# Substitutions in an antibody against ribosome-binding factor A

The target is ribosome-binding factor A from Actinomycetota: MSEPNQRMRRVNSIVRAILAREVEMLDDARLNLVSITGVDTAPNLRTATVYLSALDMSGIDEVVDTLNSNTHRFQAVLGREVRMKYTPVLTFEADPAVISAERIERLLRDLGEEE

The starting binder is an antibody Fv: VH: EVQLQQSGPELVKPGASVKMSCKASGYSFTLSYMHWVKQKPGQGLEWIGYILPGNDDTKYNEKFKGKATLTSDKSSSTAYMELSSLTSEDSAVYYCARRNSLAYWGQGTLVTVSA VL: DIVMTQSPATLSVTPGDRVSLSCRASQSVYNNLHWYRQKSHESPRLLIKYYTKLESGIPSRFSGSGSGSDFTLSINSVEPEDVGVYYCQNNLNDILTFGSGTKLEIK

Predicted starting complex, target first:
């Protein structure tokens, strides 16, 4: 029924841009082929989920764990650079759409091998 | 399916050392954190440390530095923990667990230190 | 070191009760708070990760809430299989610490 308001789209875009920059500044080889595919900030601005993909998803769990261990760093940057009522608590996740697509592709390969 | 299969129970004498194993399957062994956790009988959980098998990066709880040594063998997808200079305080179940949120646990290795 | 304080130490309930388990950190741990249940003679099982995210395969009667340093695990209708010890854990700065646990019993 309702769509995300235009304010939340702008918030998500700003947060995504800042986090993408900060992930690159970590200069960690494990993160070189990782991208942020989306940000979903709650309307009350208290929480946000950051979705990730990678060229090779087999290492995505390490990436997710590494980025979540740096949540305090990212939140500090957001608090300094963005005018928001609250600085949201960030949680990084593997993008479920990417995970689902890879599961489907694996299932199709396995079925092809059984022909 | 992720599986962590730990080595069997150990009965050892004070002053000796013991080395236990945790064989991993169902994921990219080198691309995920492996943690070790101690639980004395009837007591709570105590973190020992982690290893990241891809680059052998380790981190230890200060309490276990000099007591525990974490290693891994990439070719067999097996993590190891060696406990040295055993005392009765080392009698416990020792778990391996995968990821920083400890999503997957081994079945535990019982170590009994008896004179 | 961050101290994780769980309360109560033991909770005795009747099936169908709504219960809440408390976990307090000695400082803010941001989103780095996880909940486990350990049944007798079993390995711990992850229930809630990042204080509110239900782990796959865990029943929806479990939920997590809280902020910064004060966290709650809720079970909206306790079932007999929920007997066990519940632990909270943080991993701020890649150092893991556990709470002392809350034992959940059925009357």
């Amino acid at each position: 029924m309702s769509e995300p308001n235009q304010r939340m789209r702008r918030v998500n875009s700003i947060v995504r841009a800042i986090l993408a920059r900060e992930v690159e500044m970590l200069d960690d080889a494990r993160l070189n082929l990782v991208s942020i595919t989306g940000v979903d900030t709650a309307p009350n601005l208290r929480t946000a989920t950051v979705y990730l993909s990678a060229l090779d998803m087999s290492g995505i769990d390490e990436v997710v764990d590494t980025l979540n261990s740096n949540t305090h760093r990212f939140q500090a940057v957001l608090g300094r650079e963005v005018r928001m009522k609250y600085t949201p608590v960030l949680t990084f996740e593997a993008d479920p759409a990417v995970i689902s697509a890879e599961r489907i592709e694996r299932l199709l390969r396995d079925l092809g091998e059984e022909e | 399916e992720v599986q962590l299969q730990q080595s069997g129970p150990e009965l050892v004498k004070p002053g000796a050392s013991v080395k236990m194993s945790c064989k991993a399957s169902g994921y990219s062994f080198t691309l995920s954190y492996m943690h070790w956790v101690k639980q004395k009988p009837g007591q709570g959980l105590e973190w020992i440390g982690y290893i990241l098998p891809g680059n052998d990066d380790t981190k230890y709880n200060e309490k276990f530095k000099g007591k525990a040594t974490l290693t891994s063998d990439k070719s067999s997808s097996t993590a190891y923990m060696e406990l040295s200079s055993l005392t009765s305080e080392d009698s416990a179940v020792y778990y391996c667990a995968r990821r920083n949120s400890l999503a997957y646990w081994g079945q535990g290795t019982l170590v009994t230190v008896s004179a | 070191d961050i101290v994780m304080t769980q309360s109560p130490a033991t909770l005795s309930v009747t099936p169908g009760d709504r219960v809440s388990l408390s976990c307090r950190a000695s400082q803010s741990v941001y989103n780095n708070l996880h909940w486990y249940r350990q049944k007798s003679h079993e390995s711990p099982r992850l229930l809630i990760k990042y204080y509110t995210k239900l782990e796959s395969g865990i029943p929806s009667r479990f939920s997590g809430s809280g902020s910064g340093s004060d966290f709650t695990l809720s079970i909206n209708s306790v079932e007999p299989e929920d007997v066990g010890v519940y632990y909270c854990q943080n991993n701020l700065n890649d150092i893991l610490t556990f709470g002392s646990g809350t034992k959940l019993e059925i009357k």

The site centers on a helical stretch of the target, from acidic Asp61, Glu62 and Asp65 through polar Asn68, Ser69, Thr71 and His72. The heavy chain covers the acidic end and nearby loops, including target Arg30. The light chain covers the polar end and a strand running from Val89 to Glu93.

All structures and binding effects here are computed, not measured. Numbering is sequential along each chain. Binder residues are labeled heavy or light, and unlabeled residues belong to the target. Each trial is built on, and compared with, the best design so far.

## Trial 1: arginine in place of light Tyr30, glycine in place of light Leu92

This variant is predicted to be a severely compromised binder and is dropped. Light Tyr30 in CDR-L1 packs against His72, which light Leu92 in CDR-L3 only grazes. The variant has no reliable pose, so its contacts are unknown, but losing both side chains beside that histidine is a plausible cause.

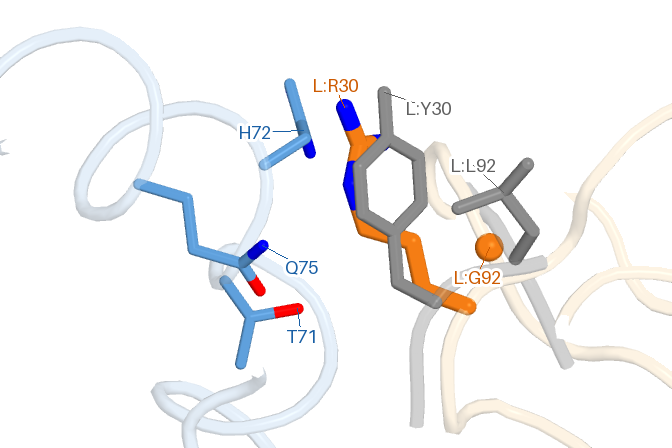
Arginine replaces light Tyr30 and glycine light Leu92 near Thr71, His72 and Gln75, with old side chains gray, new ones orange and target residues blue. Each close-up shows one of several predicted models, with close polar atoms joined by dashes; only those that persist from model to model count as bonds in the text.

## Trial 2: leucine in place of heavy Asn100, glutamine in place of light Asn31

When these substitutions are modeled, the complex is stabilized, and both carry forward. In CDR-H3, heavy Leu100 still packs on Asp65, loses the hydrogen bond to Ser69 and shifts its backbone bond from Asp65 to Glu62. The longer light Gln31 keeps a bond to Thr71 and reaches Gln75, giving up Asn68, Leu90 and Thr91. Neighboring contacts also move, suggesting a better overall seating that neither substitution can claim alone.

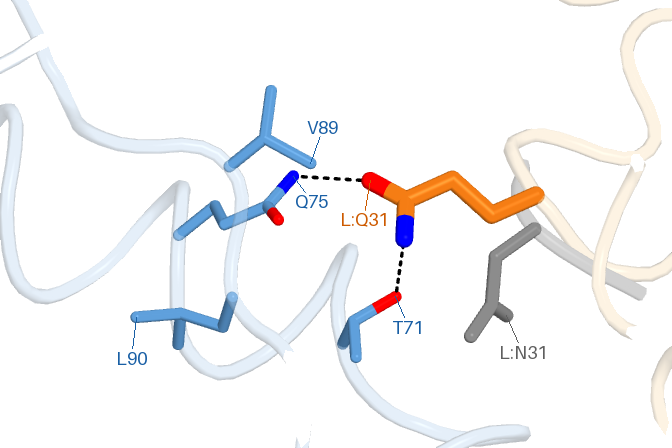
Glutamine replaces light Asn31 near Thr71, Gln75, Val89 and Leu90, with the old binder laid onto the new pose.

## Trial 3: phenylalanine in place of heavy Tyr33, aspartate in place of light Asn32

Our calculations indicate that this pair strongly disfavors complex formation, so it is discarded. Heavy Phe33 in CDR-H1 still packs on Arg30 and Glu62, but has no hydroxyl to bond with Arg30. Light Asp32 loses the hydrogen bond to the Ser69 backbone, plausibly because a carboxylate cannot donate one as an amide can. The salt bridge from heavy Arg98 to Asp61 also disappears.

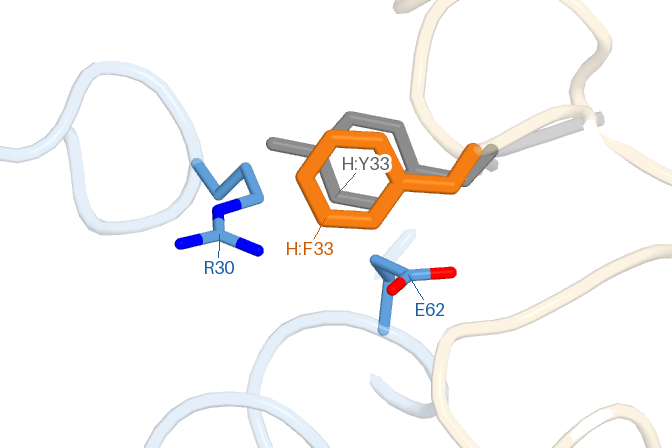
Phenylalanine replaces heavy Tyr33 beside Arg30 and Glu62.

## Trial 4: lysine in place of heavy Arg98, leucine in place of light Tyr50

If these substitutions are made, the antibody is expected to bind far worse, so neither is kept. Heavy Lys98 preserves the charge but makes no lasting contact, losing the Asp61 salt bridge. In CDR-L2, light Tyr50 bonds to the Asp65 backbone and packs on Asn68 and Ser69, whereas leucine retains only Asn68. Both replacements are shorter, and reach may be what they lack.

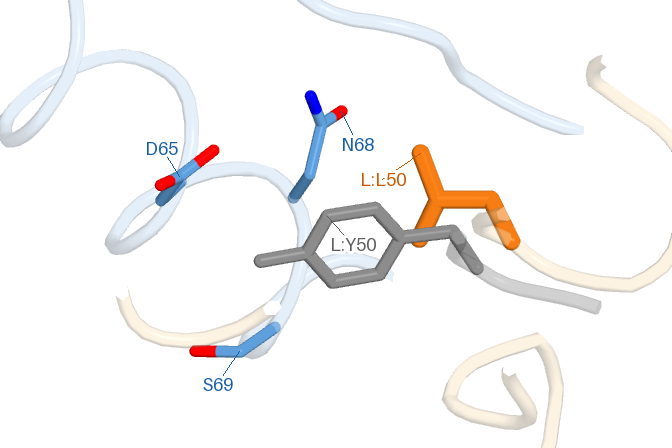
Leucine replaces light Tyr50 beside Asp65, Asn68 and Ser69.

## Trial 5: glutamate in place of heavy Arg99, alanine in place of light Tyr51

This variant behaves as a much poorer binder in the prediction and is set aside. Heavy Arg99 forms salt bridges with both Asp61 and Asp65, while light Tyr51 has no persistent contact by this stage. No dependable pose emerges, but placing a negative charge against two aspartates is the likelier problem.

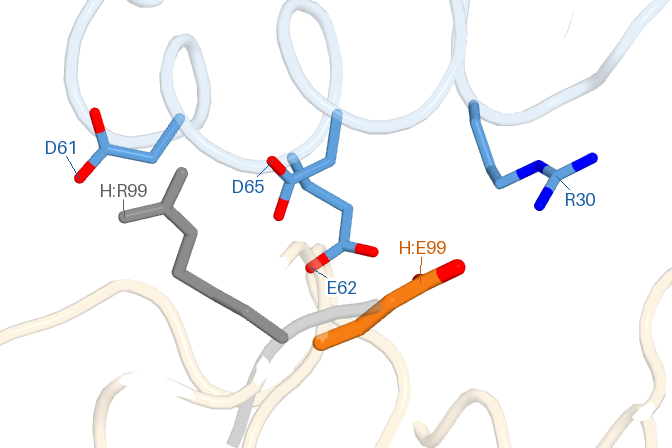
Glutamate replaces heavy Arg99 near Asp61, Glu62 and Asp65, with the variant laid onto the earlier pose.

## Trial 6: histidine in place of light Asn32, glutamine in place of light Lys53

Modeling this pair greatly destabilizes the complex, and it goes no further. Light His32 gains packing and a hydrogen bond with His72 but loses the Ser69 backbone bond. Neutral light Gln53 cannot keep the lysine's salt bridge to Glu93 and only brushes Thr91. Heavy Ser101 also loses a bond to Asp65. The new contacts apparently cannot repay these losses.

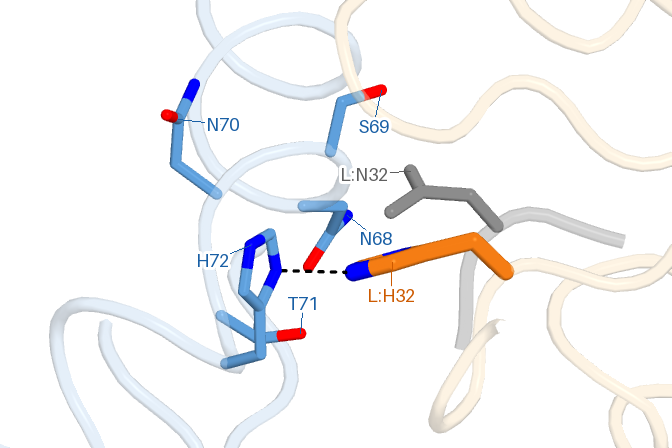
Histidine replaces light Asn32 near Asn68, Ser69 and His72.

## Trial 7: aspartate in place of heavy Leu52, histidine in place of heavy Ser101

The calculations show these substitutions strongly disfavoring the complex, and both are dropped. In CDR-H2, heavy Asp52 merely skims Arg30, as leucine does, so it adds a charge without forming a salt bridge. Heavy His101 loses the serine's hydrogen bonds to Asp65. Its bulk may unsettle CDR-H3, since heavy Arg98 also releases Asp61.

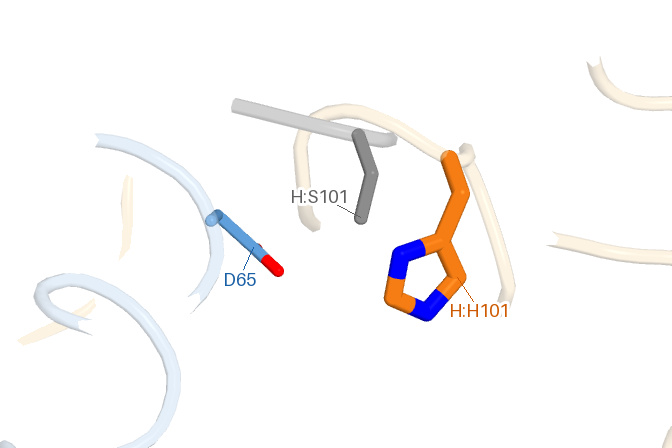
Histidine replaces heavy Ser101 beside Asp65.

## Trial 8: serine in place of heavy Leu31, asparagine in place of light Gln31

With these substitutions, the antibody is expected to bind much worse, so the best design so far stands. Heavy Ser31 loses the leucine's packing on Gly59. Light Asn31 recovers its original bonds to Asn68, Thr91 and the Leu90 backbone, but heavy-chain contacts with Ser58, Asp61 and Asp65 fall away. Extra light-chain hydrogen bonds seem unable to offset a looser heavy chain.

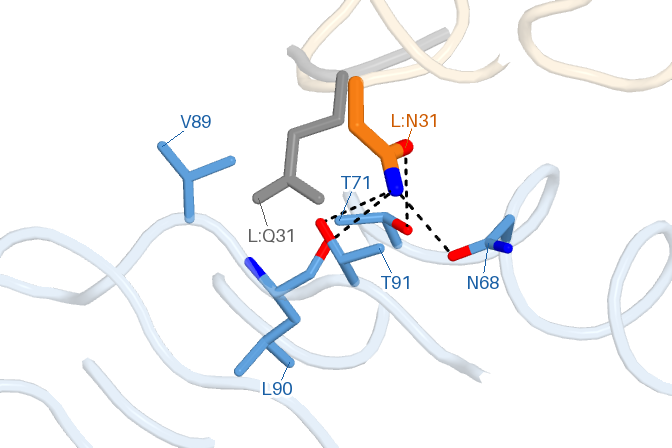
Asparagine replaces light Gln31 near Asn68, Thr71, Leu90 and Thr91, with the old binder laid onto the new pose.

## Trial 9: serine in place of heavy Tyr33, tyrosine in place of light Leu92

This variant is predicted to be an improved binder and becomes the best design so far. Heavy Ser33 gives up Arg30 but adds a side-chain hydrogen bond to Glu62. Removing the ring may make room for its neighbors, as heavy Tyr50 now bonds to Arg30 and heavy Leu52 packs on it. Light Tyr92 packs against His72, which leucine scarcely reaches. Either change could supply the gain.

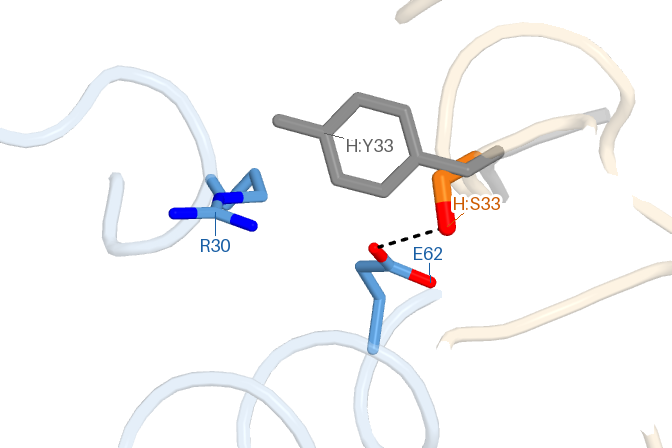
Serine replaces heavy Tyr33 near Arg30 and Glu62.

## Trial 10: asparagine in place of heavy Ser28, glycine in place of heavy Ser101

When this pair is modeled, the complex is essentially unaffected, and the serines stay. Heavy Asn28 loses the hydrogen bond to Ser58, and heavy Gly101 loses the one to Asp65. Even the heavy Arg98 salt bridge goes, while heavy Arg99 gains packing on Glu62. The contacts do not explain why so much loss is tolerated.

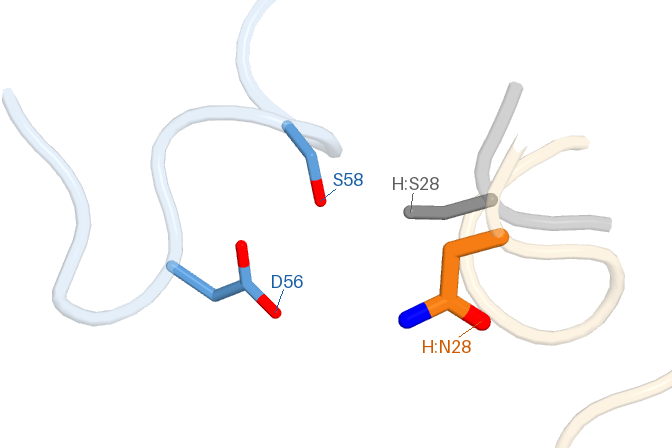
Asparagine replaces heavy Ser28 near Asp56 and Ser58.

## Trial 11: glutamine in place of light Asn32, histidine in place of light Asn91

Our calculations indicate that this pair is roughly neutral toward complex formation, so it is not adopted. Light Gln32 retains an amide and the bond to the Asn68 backbone, but trades the Ser69 backbone bond for packing. Light His91 packs on Asp65 and Ser69 and bonds to the latter, where asparagine hardly makes contact. Burying polar groups costs them their water, which may cancel the gain.

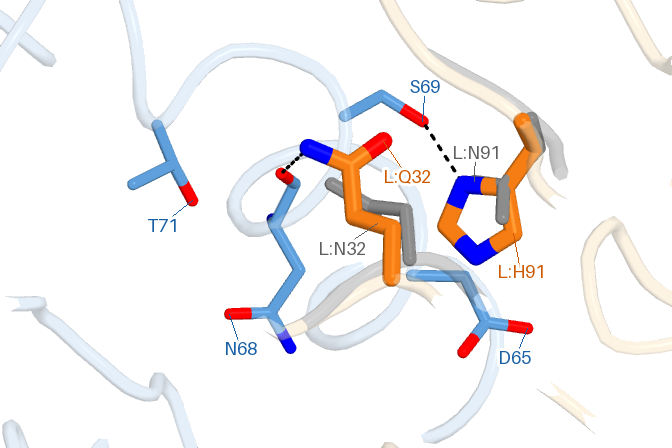
Glutamine replaces light Asn32 and histidine light Asn91 near Asp65, Asn68 and Ser69.

## Trial 12: tyrosine in place of heavy Leu52, threonine in place of heavy Ser101

If these substitutions are made, the antibody is expected to bind better, and both carry forward. Heavy Tyr52 spreads its ring over Ala29, Arg30 and Glu62, whereas leucine packs only on Arg30. Heavy Thr101 loses the hydrogen bond to Asp65. The broader aromatic packing is the likelier source of the gain, though it is not tested alone.

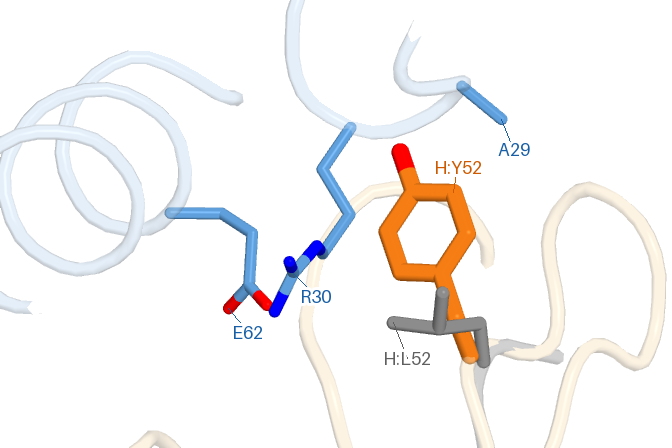
Tyrosine replaces heavy Leu52 beside Ala29, Arg30 and Glu62.

## Trial 13: leucine in place of heavy Arg98, histidine in place of light Tyr50

This variant is modeled as a compromised binder and is discarded. Heavy Leu98 cannot form a salt bridge with Asp61, and heavy Arg99 loses its own bridge to that residue. Light His50 still packs on Asn68 but, being shorter than tyrosine, appears unable to bond with Asp65. The acidic patch thus loses several partners, despite a new bond from heavy Thr101.

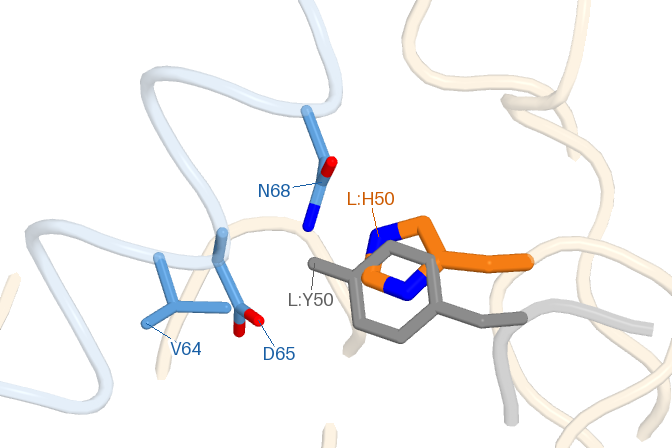
Histidine replaces light Tyr50 near Val64, Asp65 and Asn68.

## Trial 14: arginine in place of heavy Tyr52, arginine in place of light Asn93

Modeling the two arginines destabilizes the complex, so neither stays. Heavy Arg52 gains a salt bridge to Glu62 but loses the Ala29 packing and sits close to positively charged Arg30. Heavy Ser33 also loses a bond to Glu62. Light Arg93 keeps the asparagine's contacts with Ser69 and His72 and adds a bond to His72, making repulsion on the heavy side the stronger suspect.

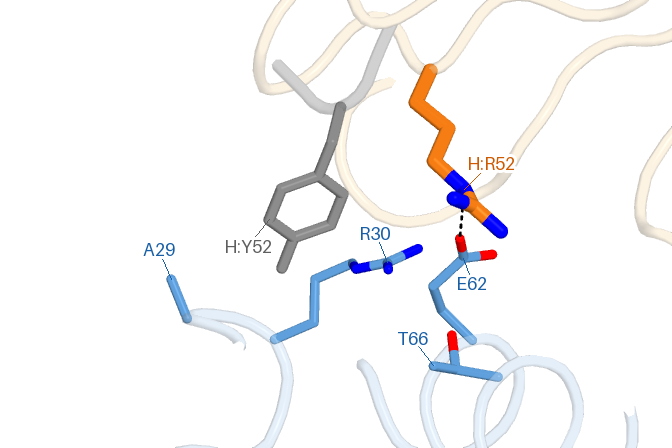
Arginine replaces heavy Tyr52 near Ala29, Arg30 and Glu62.

## Trial 15: asparagine in place of heavy Leu31, histidine in place of light Gln31

The calculations find this pair about neutral for the complex, and the best design so far remains. Heavy Asn31 still packs on Gly59 and bonds to Asp56 and Ser58, though heavy Ser28 lets go of Ser58. Light His31 exchanges bonds to Asn68, Thr71 and the Leu90 backbone for packing and a bond with Thr91. These look like even trades.

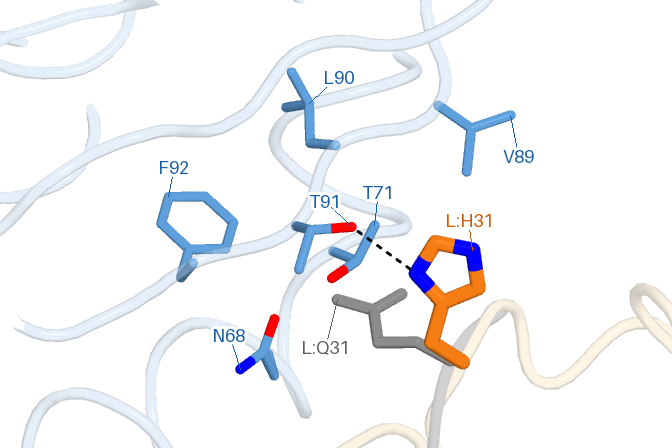
Histidine replaces light Gln31 near Asn68, Thr71, Leu90 and Thr91.

## Trial 16: lysine in place of heavy Ser33, phenylalanine in place of light Tyr92

With this pair, the antibody is expected to bind worse, and both are dropped. Light Phe92 preserves the packing on His72. Heavy Lys33 forms a salt bridge with Glu62 but brings positive charge near Arg30, while heavy Tyr50 loses its bond to Arg30 and heavy Tyr52 its packing on Ala29. As in trial 14, repulsion may outweigh the new bridge.

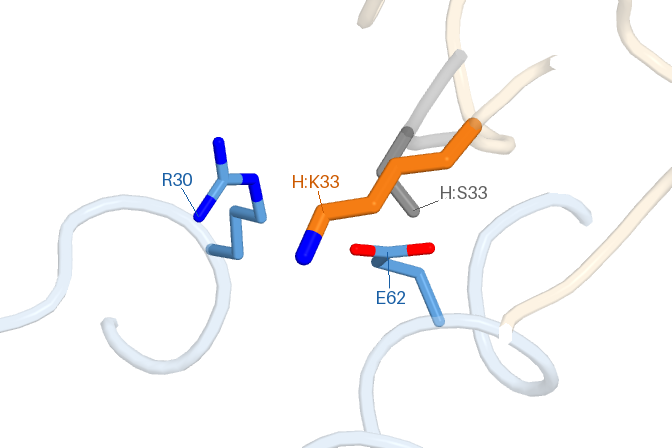
Lysine replaces heavy Ser33 near Arg30 and Glu62.

## Trial 17: arginine in place of heavy Tyr52, tyrosine in place of light Asn32

This variant is predicted to be a far weaker binder and is not kept. It removes the heavy-chain ring covering Ala29, Arg30 and Glu62, along with the light-chain amide bonded to the Asn68 backbone. No trustworthy pose results. Since heavy Arg52 accompanies a milder loss in trial 14, light Tyr32 may add harm by crowding the helix.

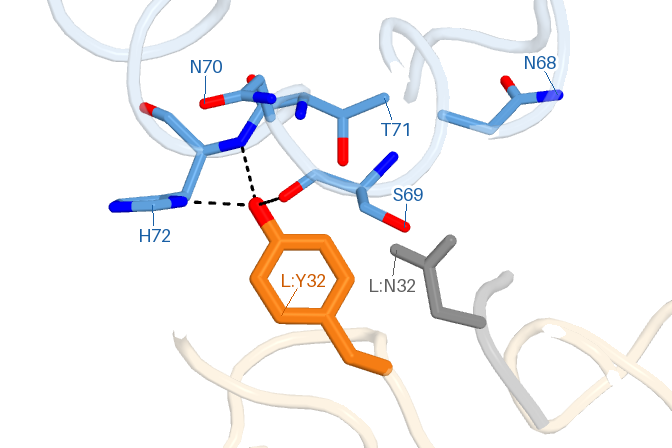
Tyrosine replaces light Asn32 near Asn68, Ser69 and His72.

## The final design

The best design overall comes from trial 12: VH: EVQLQQSGPELVKPGASVKMSCKASGYSFTLSSMHWVKQKPGQGLEWIGYIYPGNDDTKYNEKFKGKATLTSDKSSSTAYMELSSLTSEDSAVYYCARRLTLAYWGQGTLVTVSA VL: DIVMTQSPATLSVTPGDRVSLSCRASQSVYQNLHWYRQKSHESPRLLIKYYTKLESGIPSRFSGSGSGSDFTLSINSVEPEDVGVYYCQNNYNDILTFGSGTKLEIK

It carries heavy Ser33, Tyr52, Leu100 and Thr101, with light Gln31 and Tyr92. It is predicted to bind far better than the starting antibody, and its modeled interface is confident.

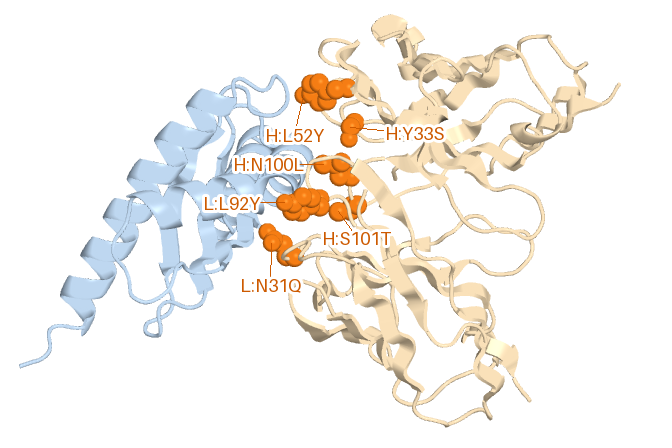
The whole final complex shows the target in pale blue, the binder in pale orange and side chains that differ from the start as orange spheres.

## What this target wants from a binder

Because substitutions come in pairs, preferences at single positions are inferences. At Asp61 and Asp65, the predictions favor heavy Arg98 and Arg99 for salt bridges, with heavy Leu100 for packing and a small residue at heavy position 101. Around the oppositely charged Arg30 and Glu62, they favor neutral partners: a small hydroxyl at heavy 33 and tyrosines at heavy 50 and 52. At heavy 31, leucine or asparagine maintains contact with Gly59.

Along the polar end, the predictions favor an amide at light 32 for the helix backbone, a hydrogen-bonding residue such as glutamine at light 31, and light Tyr50 spanning Asp65 and Asn68. Aromatic rings at light 30 and 92 suit His72, and light Lys53 supplies the positive charge for Glu93.

The predictions argue against charged residues at heavy 52, lysine at heavy 33, an acid at heavy 99, shorter side chains at light 50, and rings or aspartate at light 32. A new salt bridge or hydrogen bond is not enough when it comes with a nearby like charge or displaces existing contacts.